Substitutions in an antibody Fv against a bacterial sigma factor

The starting design was an antibody Fv modelled against a mostly helical site on a bacterial sigma factor, possibly a single domain of it.

Target: MPTLETNRAIDAVWRIESARLIAGLTRMVHDVGLAEELAQDALVAALEQWPASGVPRNPGAWLMTVAKRRVIDLLRRKERLDQKV

Starting design: VH: EVQLQESGTELVKPGASVKISCKASGYTDTVYRLHWVKQRPEQGLEWIGYILPRFGKTKYNEKFKVKATLTADQSSSTAYMQLNSLTSEDSAVYFCKRPGSALYPEDYWGQGTTLTVSS VL: DIELTQSPSSLSASLGGKVTITCKASQDVSLSLGWYQHKPGKGPRLLIHYTSMLQPGIPSRFRGSGSGRDYSFSISNLEGGDIATYYCLQDNRGHTFGGGTKLEIK

Here is the predicted structure of the unmutated complex.
């Protein structure tokens, strides 16, 4: 019951926000495919968390924050950091 | 844990059509692109296209734009590839794959569907 | 539209040796290049993602590097289990596989 209604709300938010989210991420990573993957990770986080917590007051900002954290984690894992030893 | 289960091996006649399925085990897997890849020993690996199962958005390799049609049923977490007007050139192993992500870094492939087109 | 030129098409090397495979893209793929191992009768196995990131469980004797249009992949301390065909893949814009490199070990 709550999951179906929440899924519809999340899909509606995604329809509104995804293009801006992906465009912003593309400017950070310079790779449209990677930007889309990072945006998809943020949507998965919403599908896992919003049923319990409710949809945030600013869903677009929430999605961007989650995706940006993933970008930072990815950039830190690049060969440079792993090769410091 | 991601698992991709493809439909079984197919033996078909030239000119026919076939529909290959790929079922994902995870509810959230429908968010990610699901790719289809053709494998022939002498031609290597060829990308056919992808679908976003949750939203139905597709992208095709131009080479396969007429040959293949990608669809999905989000409620069953199942994607489909239909191949039309089959010839011997379509005899191959066909894989579905879900690429790695930050949450699921490993690349996941179905077991492969062997298609044999023979008179 | 992106083409990948993978070189060489075949290699023969000794156990314990090292091989290097290159992959040149027709345009900048911004580090979005991976390397697959493919053995007959099995599905392809991703070894390296995003130029140099090893997949879980892949030993460090597999290495990737590169940027822009020019990428390379090496295997050190070759083992018999490394006999396979290796492919580069770009996923910056759509997907393109390289032509493959068949590795034999003598």
């Amino acid at each position: 019951m709550p999951t179906l209604e929440t899924n519809r709300a999340i899909d509606a938010v995604w329809r509104i926000e995804s293009a801006r989210l992906i465009a912003g991420l593309t400017r950070m990573v310079h790779d449209v495919g990677l930007a889309e993957e990072l945006a998809q990770d943020a949507l998965v986080a919403a599908l896992e968390q919003w049923p319990a917590s409710g949809v945030p007051r600013n869903p677009g900002a929430w999605l961007m924050t989650v995706a940006k954290r993933r970008v930072i984690d990815l950039l830190r894992r690049k060969e440079r950091l792993d090769q410091k030893v | 844990e991601v698992q991709l289960q493809e439909s079984g091996t197919e033996l078909v006649k030239p000119g026919a059509s076939v529909k290959i399925s790929c079922k994902a085990s995870g509810y959230t897997d429908t968010v990610y692109r699901l790719h289809w890849v053709k494998q022939r020993p002498e031609q290597g690996l060829e990308w056919i296209g992808y679908i976003l199962p949750r939203f139905g958005k597709t992208k095709y390799n131009e080479k396969f734009k007429v040959k293949a049609t990608l669809t999905a049923d989000q409620s069953s977490s199942t994607a489909y590839m239909q191949l039309n007007s089959l010839t011997s050139e379509d005899s191959a192993v066909y894989f579905c794959k879900r690429p790695g992500s930050a949450l699921y870094p490993e690349d996941y492939w179905g077991q492969g569907t062997t298609l044999t087109v023979s008179s | 539209d992106i083409e990948l030129t993978q070189s060489p098409s075949s290699l023969s090397a000794s156990l314990g040796g090292k091989v290097t495979i290159t992959c040149k893209a027709s345009q900048d793929v911004s580090l979005s290049l991976g390397w697959y191992q493919h053995k007959p009768g099995k599905g392809p196995r991703l070894l390296i993602h995003y130029t140099s990131m090893l997949q879980p469980g892949i030993p460090s004797r597999f290495r990737g590097s590169g940027s822009g249009r020019d990428y390379s992949f090496s295997i050190s301390n070759l083992e018999g289990g490394d006999i396979a065909t290796y492919y580069c893949l770009q996923d910056n814009r759509g997907h393109t596989f390289g032509g493959g490199t068949k590795l034999e070990i003598k």

Numbering is sequential along each chain; binder residues are marked VH or VL, and unmarked residues are the target's. All structures and binding outcomes are predictions, with no measurements behind them.

VH T28, V31 and Y32 lay along the target helix spanning Q40 to L47, and VH F55 rested on W14 and L43. VH R33 and R54 formed salt bridges with E36 and D11, while VH Y32 and S101 hydrogen-bonded to D41. VL S32 bonded to D31, VL Y50 and M53 lay against K78, and VL D91 sat near E37. This design was the first baseline.

Variant 1. With VH T28I, Y32L and R33K and VL N92D, the predicted interaction suffered. No reliable pose emerged. Leucine could not keep the hydrogen bond from VH Y32 to D41, and VL D92 put a negative charge near D31; either may have contributed.

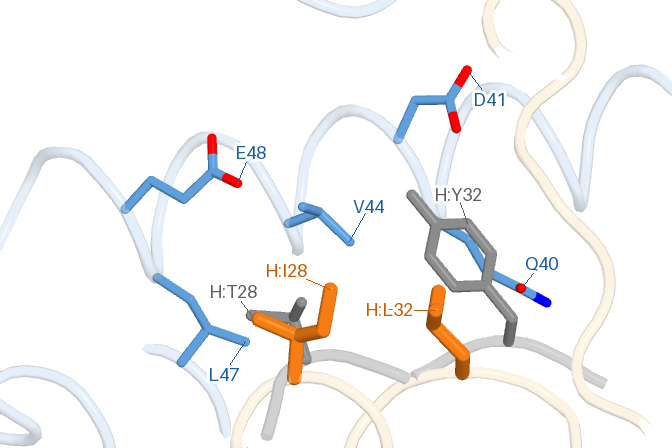
VH Y32L and T28I near target Q40, D41, V44 and L47, with old side chains gray, new ones orange and target residues blue. Each close-up shows one of several predicted models, with close polar atoms joined by dashes; the text follows the consensus of the predictions, so the two can differ.

Variant 2. Following VH V31L and VL L31E and N92L, predicted binding was greatly impaired. VH V31 had fitted against Q40, L43 and V44, where leucine may have been too long. Both VL positions had only grazed the target, and the uncertain pose left the cause open.

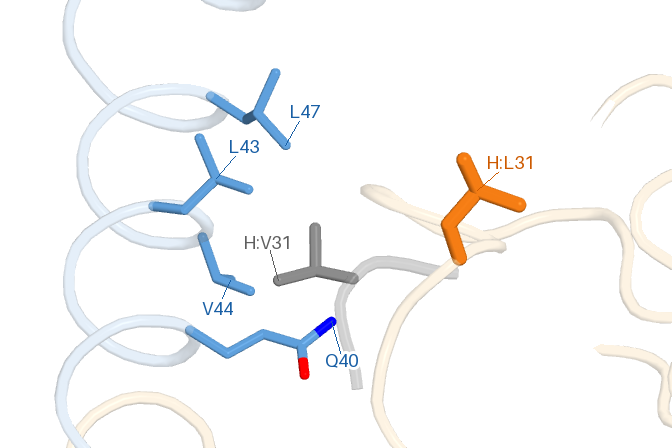
VH V31L beside target Q40, L43, V44 and L47.

Variant 3. VH R33Y and R54S with VL S52R and N92D: a much worse predicted binder. It could not be placed with confidence. Removing both arginines gave up the salt bridges to E36 and D11, a plausible cost on this acidic surface.

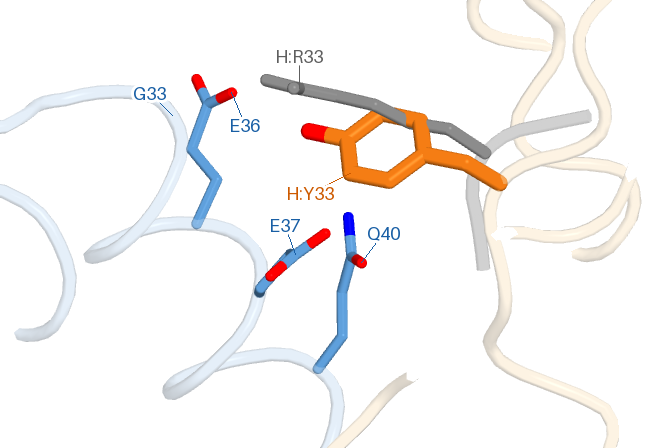
VH R33Y, laid onto the baseline pose, near target E36, E37 and Q40.

Variant 4. With VH A102S and VL S32Y and S52Y, the binder was predicted to bind less avidly, and its placement was unresolved. VL S32 had bonded to D31, where a bulky ring may not have fitted. VH A102 had only brushed D41.

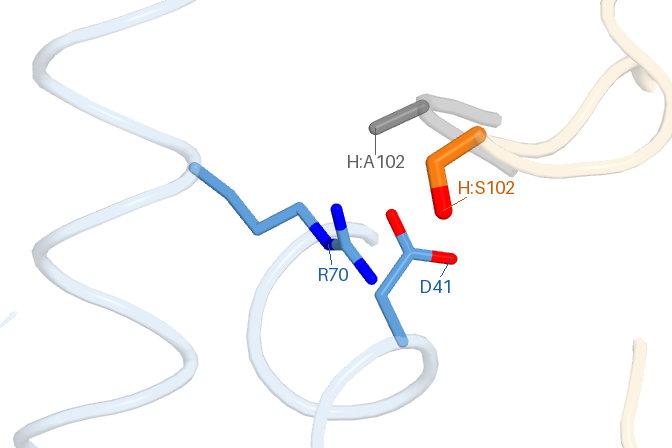
VH A102S, laid onto the baseline pose, near target D41 and R70.

Variant 5. VH Y32N and P99K with VL S30N and N92T presumably made the binder inferior to the baseline in predicted binding. No dependable pose was found. Of the four original residues, only VH Y32 had made firm contacts, and asparagine probably could not cover Q40 and V44 as its ring had.

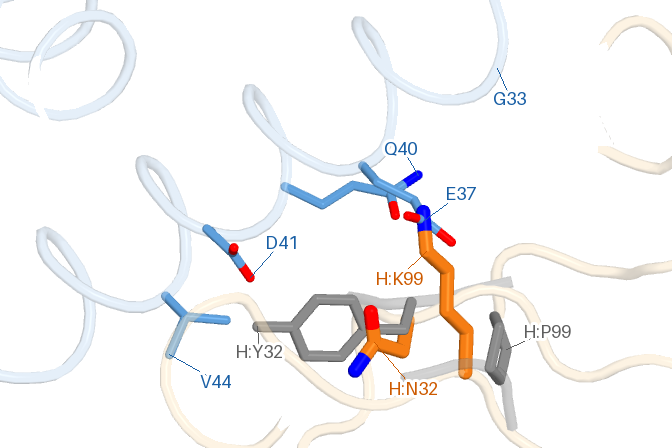
VH Y32N and P99K, laid onto the baseline pose, near target E37, Q40, D41 and V44.

Variant 6. The predicted interaction suffered badly with VH T28A, R54E and F55Y. The pose was uncertain, but glutamate at VH 54 would have turned the attraction to D11 into repulsion. Alanine also offered less surface to V44 and L47 than VH T28 had.

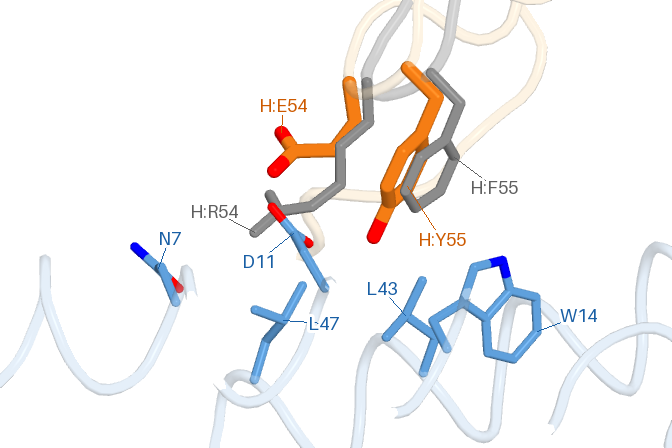
VH F55Y and R54E, laid onto the baseline pose, near target D11, W14 and L43.

Variant 7. Following VH R54D and F55L and VL N92K, modelled binding fell sharply, with no convincing pose. An acid again replaced the partner of D11, and VH 55 lost the aromatic ring that had lain on W14 and L43.

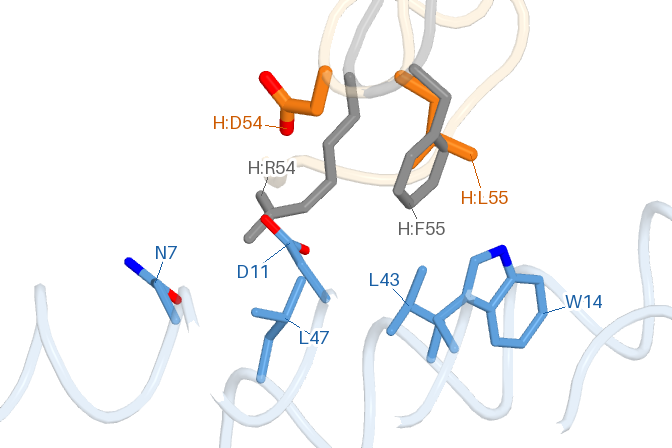
VH F55L and R54D, laid onto the baseline pose, near target D11, W14 and L43.

Variant 8. VH Y27A, F55R and S101K with VL Y50F: a worse predicted binder. Its position was not established. Charged side chains replaced the VH F55 ring on W14 and the small VH S101 hydroxyl at D41, whereas VL 50 kept a ring that could meet K78.

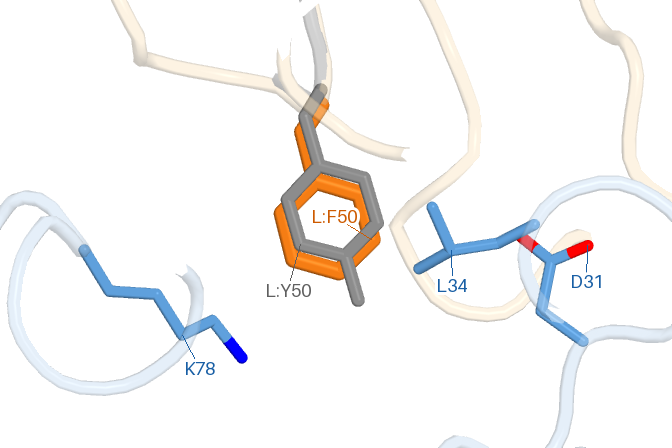
VL Y50F, laid onto the baseline pose, near target D31, L34 and K78.

Variant 9. With VH R33I and F55L and VL S32T and Y50H, the binder was expected to bind far less avidly. Isoleucine could not pair with E36, and the side chains facing W14 and K78 both shrank. Without a trustworthy pose, these effects could not be weighed.

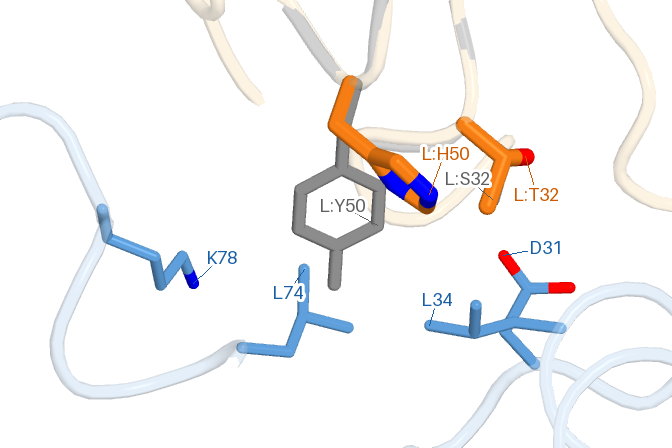
VL Y50H and S32T, laid onto the baseline pose, near target D31, L34 and K78.

Variant 10. VH Y27W and Y32H with VL Y50H left the binder far inferior in predicted binding, again without a settled pose. Histidines replaced the tyrosines that had met Q40, D41, V44 and K78, perhaps with too little reach. VH Y27 had only skimmed L47.

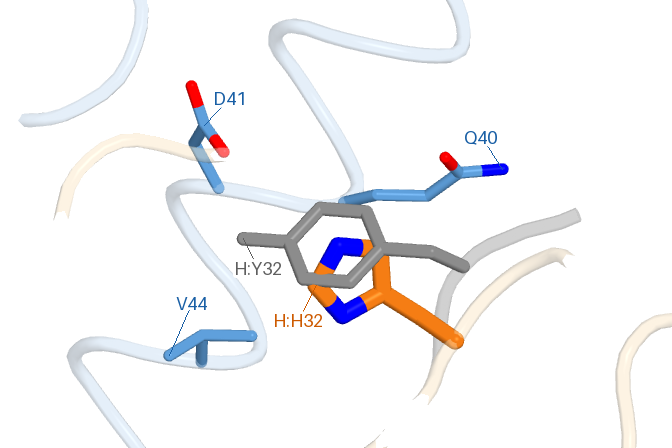
VH Y32H, laid onto the baseline pose, near target Q40, D41 and V44.

Variant 11. With VH A102V and Y104N and VL M53I, the predicted interaction benefited greatly. Where alanine had brushed D41, VH V102 packed among L34, E37, L38, D41 and L74, and its backbone bonded to D41. The branched side chain apparently filled a partly hydrophobic hollow. VL I53 added L81 to its contacts with R77 and K78, while VH 104 stayed out of steady contact. All three substitutions entered the baseline.

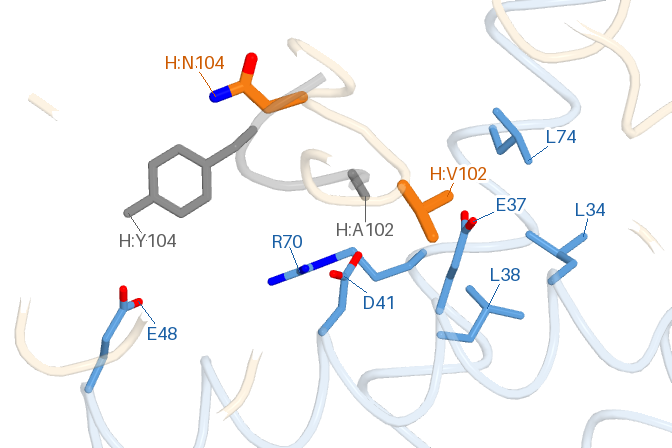
VH A102V and Y104N, with target L34, E37, L38, D41 and L74.

Variant 12. Following VH Y32M and R54H and VL N92K, predicted binding was severely impaired and the pose became unreliable. Mostly neutral histidine was probably a poor partner for D11. Also replaced were the VH Y32 ring on Q40 and V44, and VL N92, which by now hydrogen-bonded to D31.

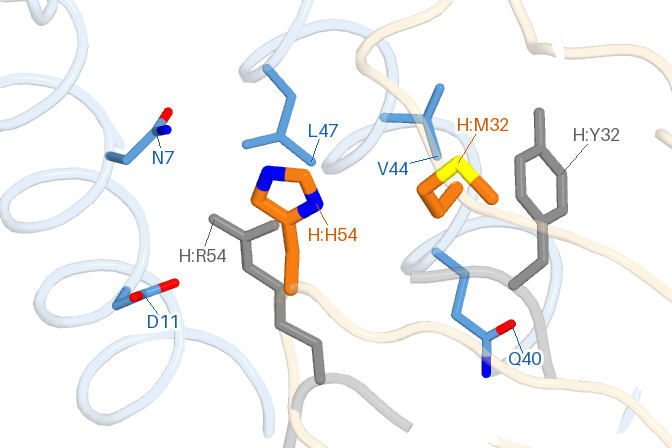
VH R54H and Y32M near target D11, Q40 and V44.

Variant 13. VH S101T with VL T51I and D91K: a better predicted binder. VL D91 had faced E37 with a like charge; lysine formed a salt bridge there and a backbone bond with G33, a likely source of the gain. VH T101 bonded to D41 and packed on E37 and Q40, while VL 51 still only grazed K78. This became the baseline.

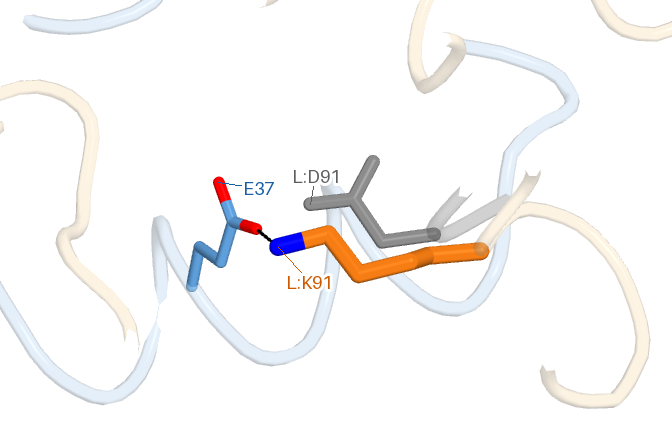
VL D91K beside target E37.

Variant 14. With VH V31G, Y32R and T101Q and VL Y50R, the binder was predicted to bind about as before. VL R50 exchanged a hydrogen bond to E37 for a salt bridge but lost L34. VH G31 gave up L43 and L47 for a backbone bond to Q40, VH R32 kept V44, and VH Q101 touched D41 without bonding. Gains and losses may have cancelled, and the baseline stood.

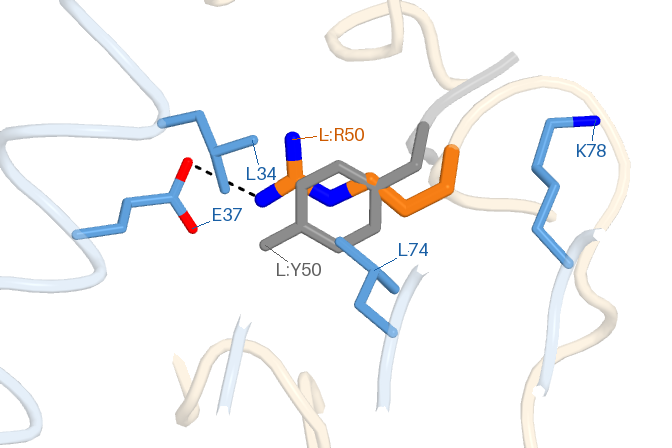
VL Y50R among target L34, E37, L74 and K78.

Variant 15. VH F55Y, G100S and T101R presumably left predicted binding on par with the baseline, which was retained. VH Y55 stayed on W14 and L43 and added a hydrogen bond to D11, and the VH S100 backbone bonded to Q40. VH R101 hardly reached D41 despite their opposite charges, losing threonine's bond.

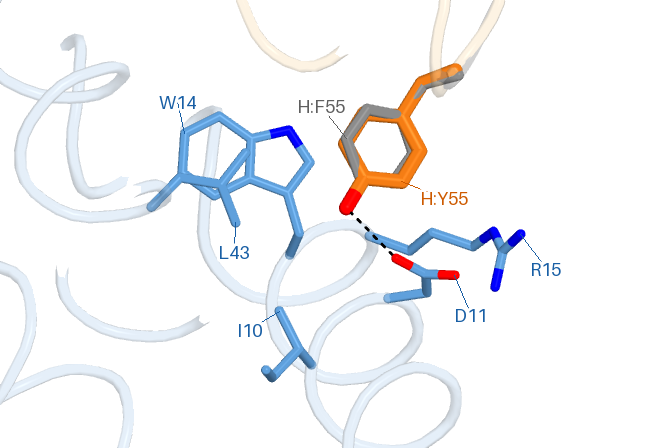
VH F55Y beside target D11, W14 and L43.

Variant 16. The predicted interaction suffered heavily with VH V102A and VL S32R and N92H. Alanine only grazed L74 and lost valine's backbone bond to D41, consistent with the hollow needing more bulk. VL R32 gained salt bridges to D31 and E37, but both VL positions lost backbone hydrogen bonds to the target stretch from H30 to L34.

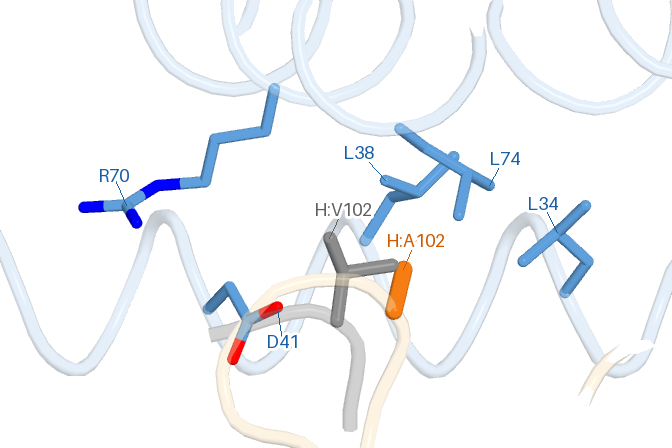
VH V102A among target L34, L38, D41, R70 and L74.

Variant 17. Following VH D29L and T101S and VL L31T, predicted binding was essentially unchanged, and the baseline stayed. VH S101 kept the bond to D41, suggesting that threonine's methyl mattered little. VL T31 held D31 and L34 but lost K78, and VH L29 made no lasting contact.

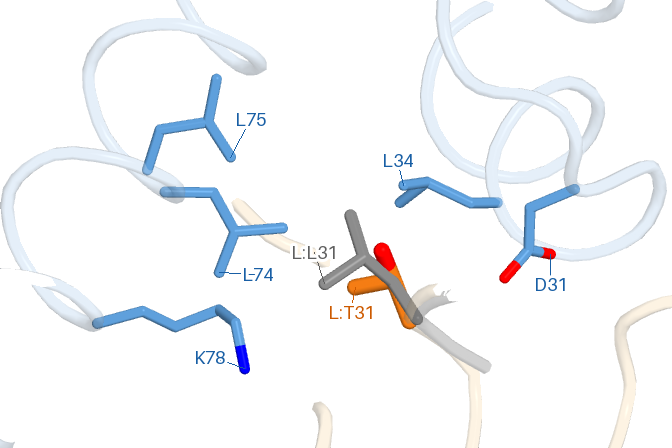
VL L31T near target D31, L34 and K78.

Variant 18. VH D29S, F55W, K57Y and P99A: a better predicted binder. VH W55 kept W14 and L43, traded R15 for I10 and hydrogen-bonded to D11. VH Y57 packed on W14, where lysine had made no steady contact, and VH L52 joined it. Fuller burial of W14 plausibly helped, since VH 29 and 99 made little or no contact before or after. All four were kept.

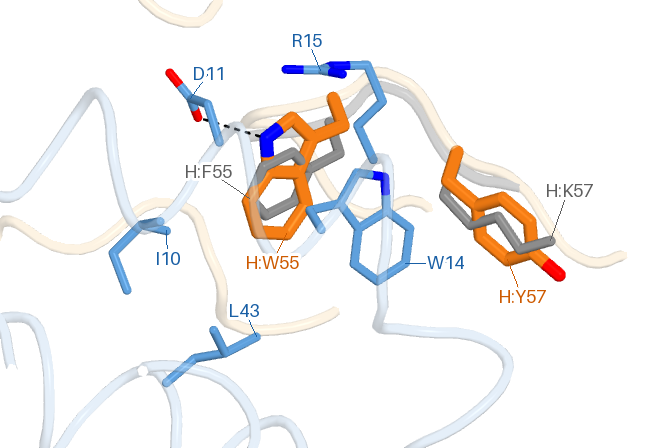
VH F55W and K57Y near target I10, D11, W14 and L43.

Variant 18 was the best design, combining the substitutions of variants 11, 13 and 18. It had a confidently modelled interface and was predicted to bind far better than the start.

Final design: VH: EVQLQESGTELVKPGASVKISCKASGYTSTVYRLHWVKQRPEQGLEWIGYILPRWGYTKYNEKFKVKATLTADQSSSTAYMQLNSLTSEDSAVYFCKRAGTVLNPEDYWGQGTTLTVSS VL: DIELTQSPSSLSASLGGKVTITCKASQDVSLSLGWYQHKPGKGPRLLIHYISILQPGIPSRFRGSGSGRDYSFSISNLEGGDIATYYCLQKNRGHTFGGGTKLEIK

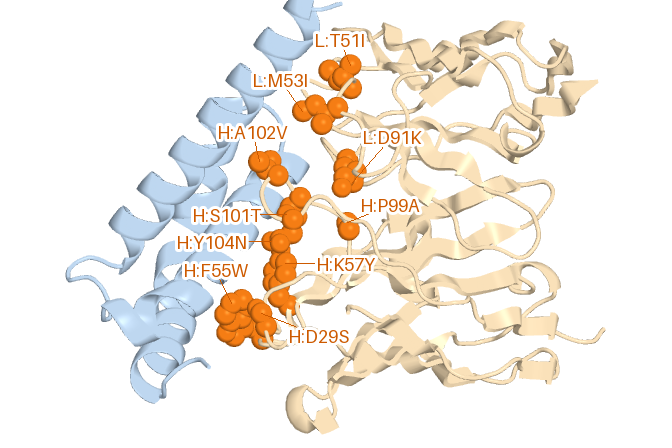
The final complex, target pale blue and binder pale orange, with side chains that differ from the start as orange spheres.

Because substitutions came in groups, individual preferences remain inferences. The predictions favor aromatic side chains at VH 55 and 57 around W14, and valine at VH 102 near L74 with its backbone bonded to D41. They favor positive partners for the target's acids: arginine at VH 54 for D11 and lysine at VL 91 for E37. VH R33 at E36 and Q40, and VL S32 and N92 along the D31 loop, appear worth keeping, as every variant replacing them fared worse. Serine or threonine suited VH 101, though longer polar residues were tolerated. The predictions argue against acids facing D11 or E37, a smaller residue at VH 102, and added salt bridges that come at the expense of packing and backbone hydrogen bonds.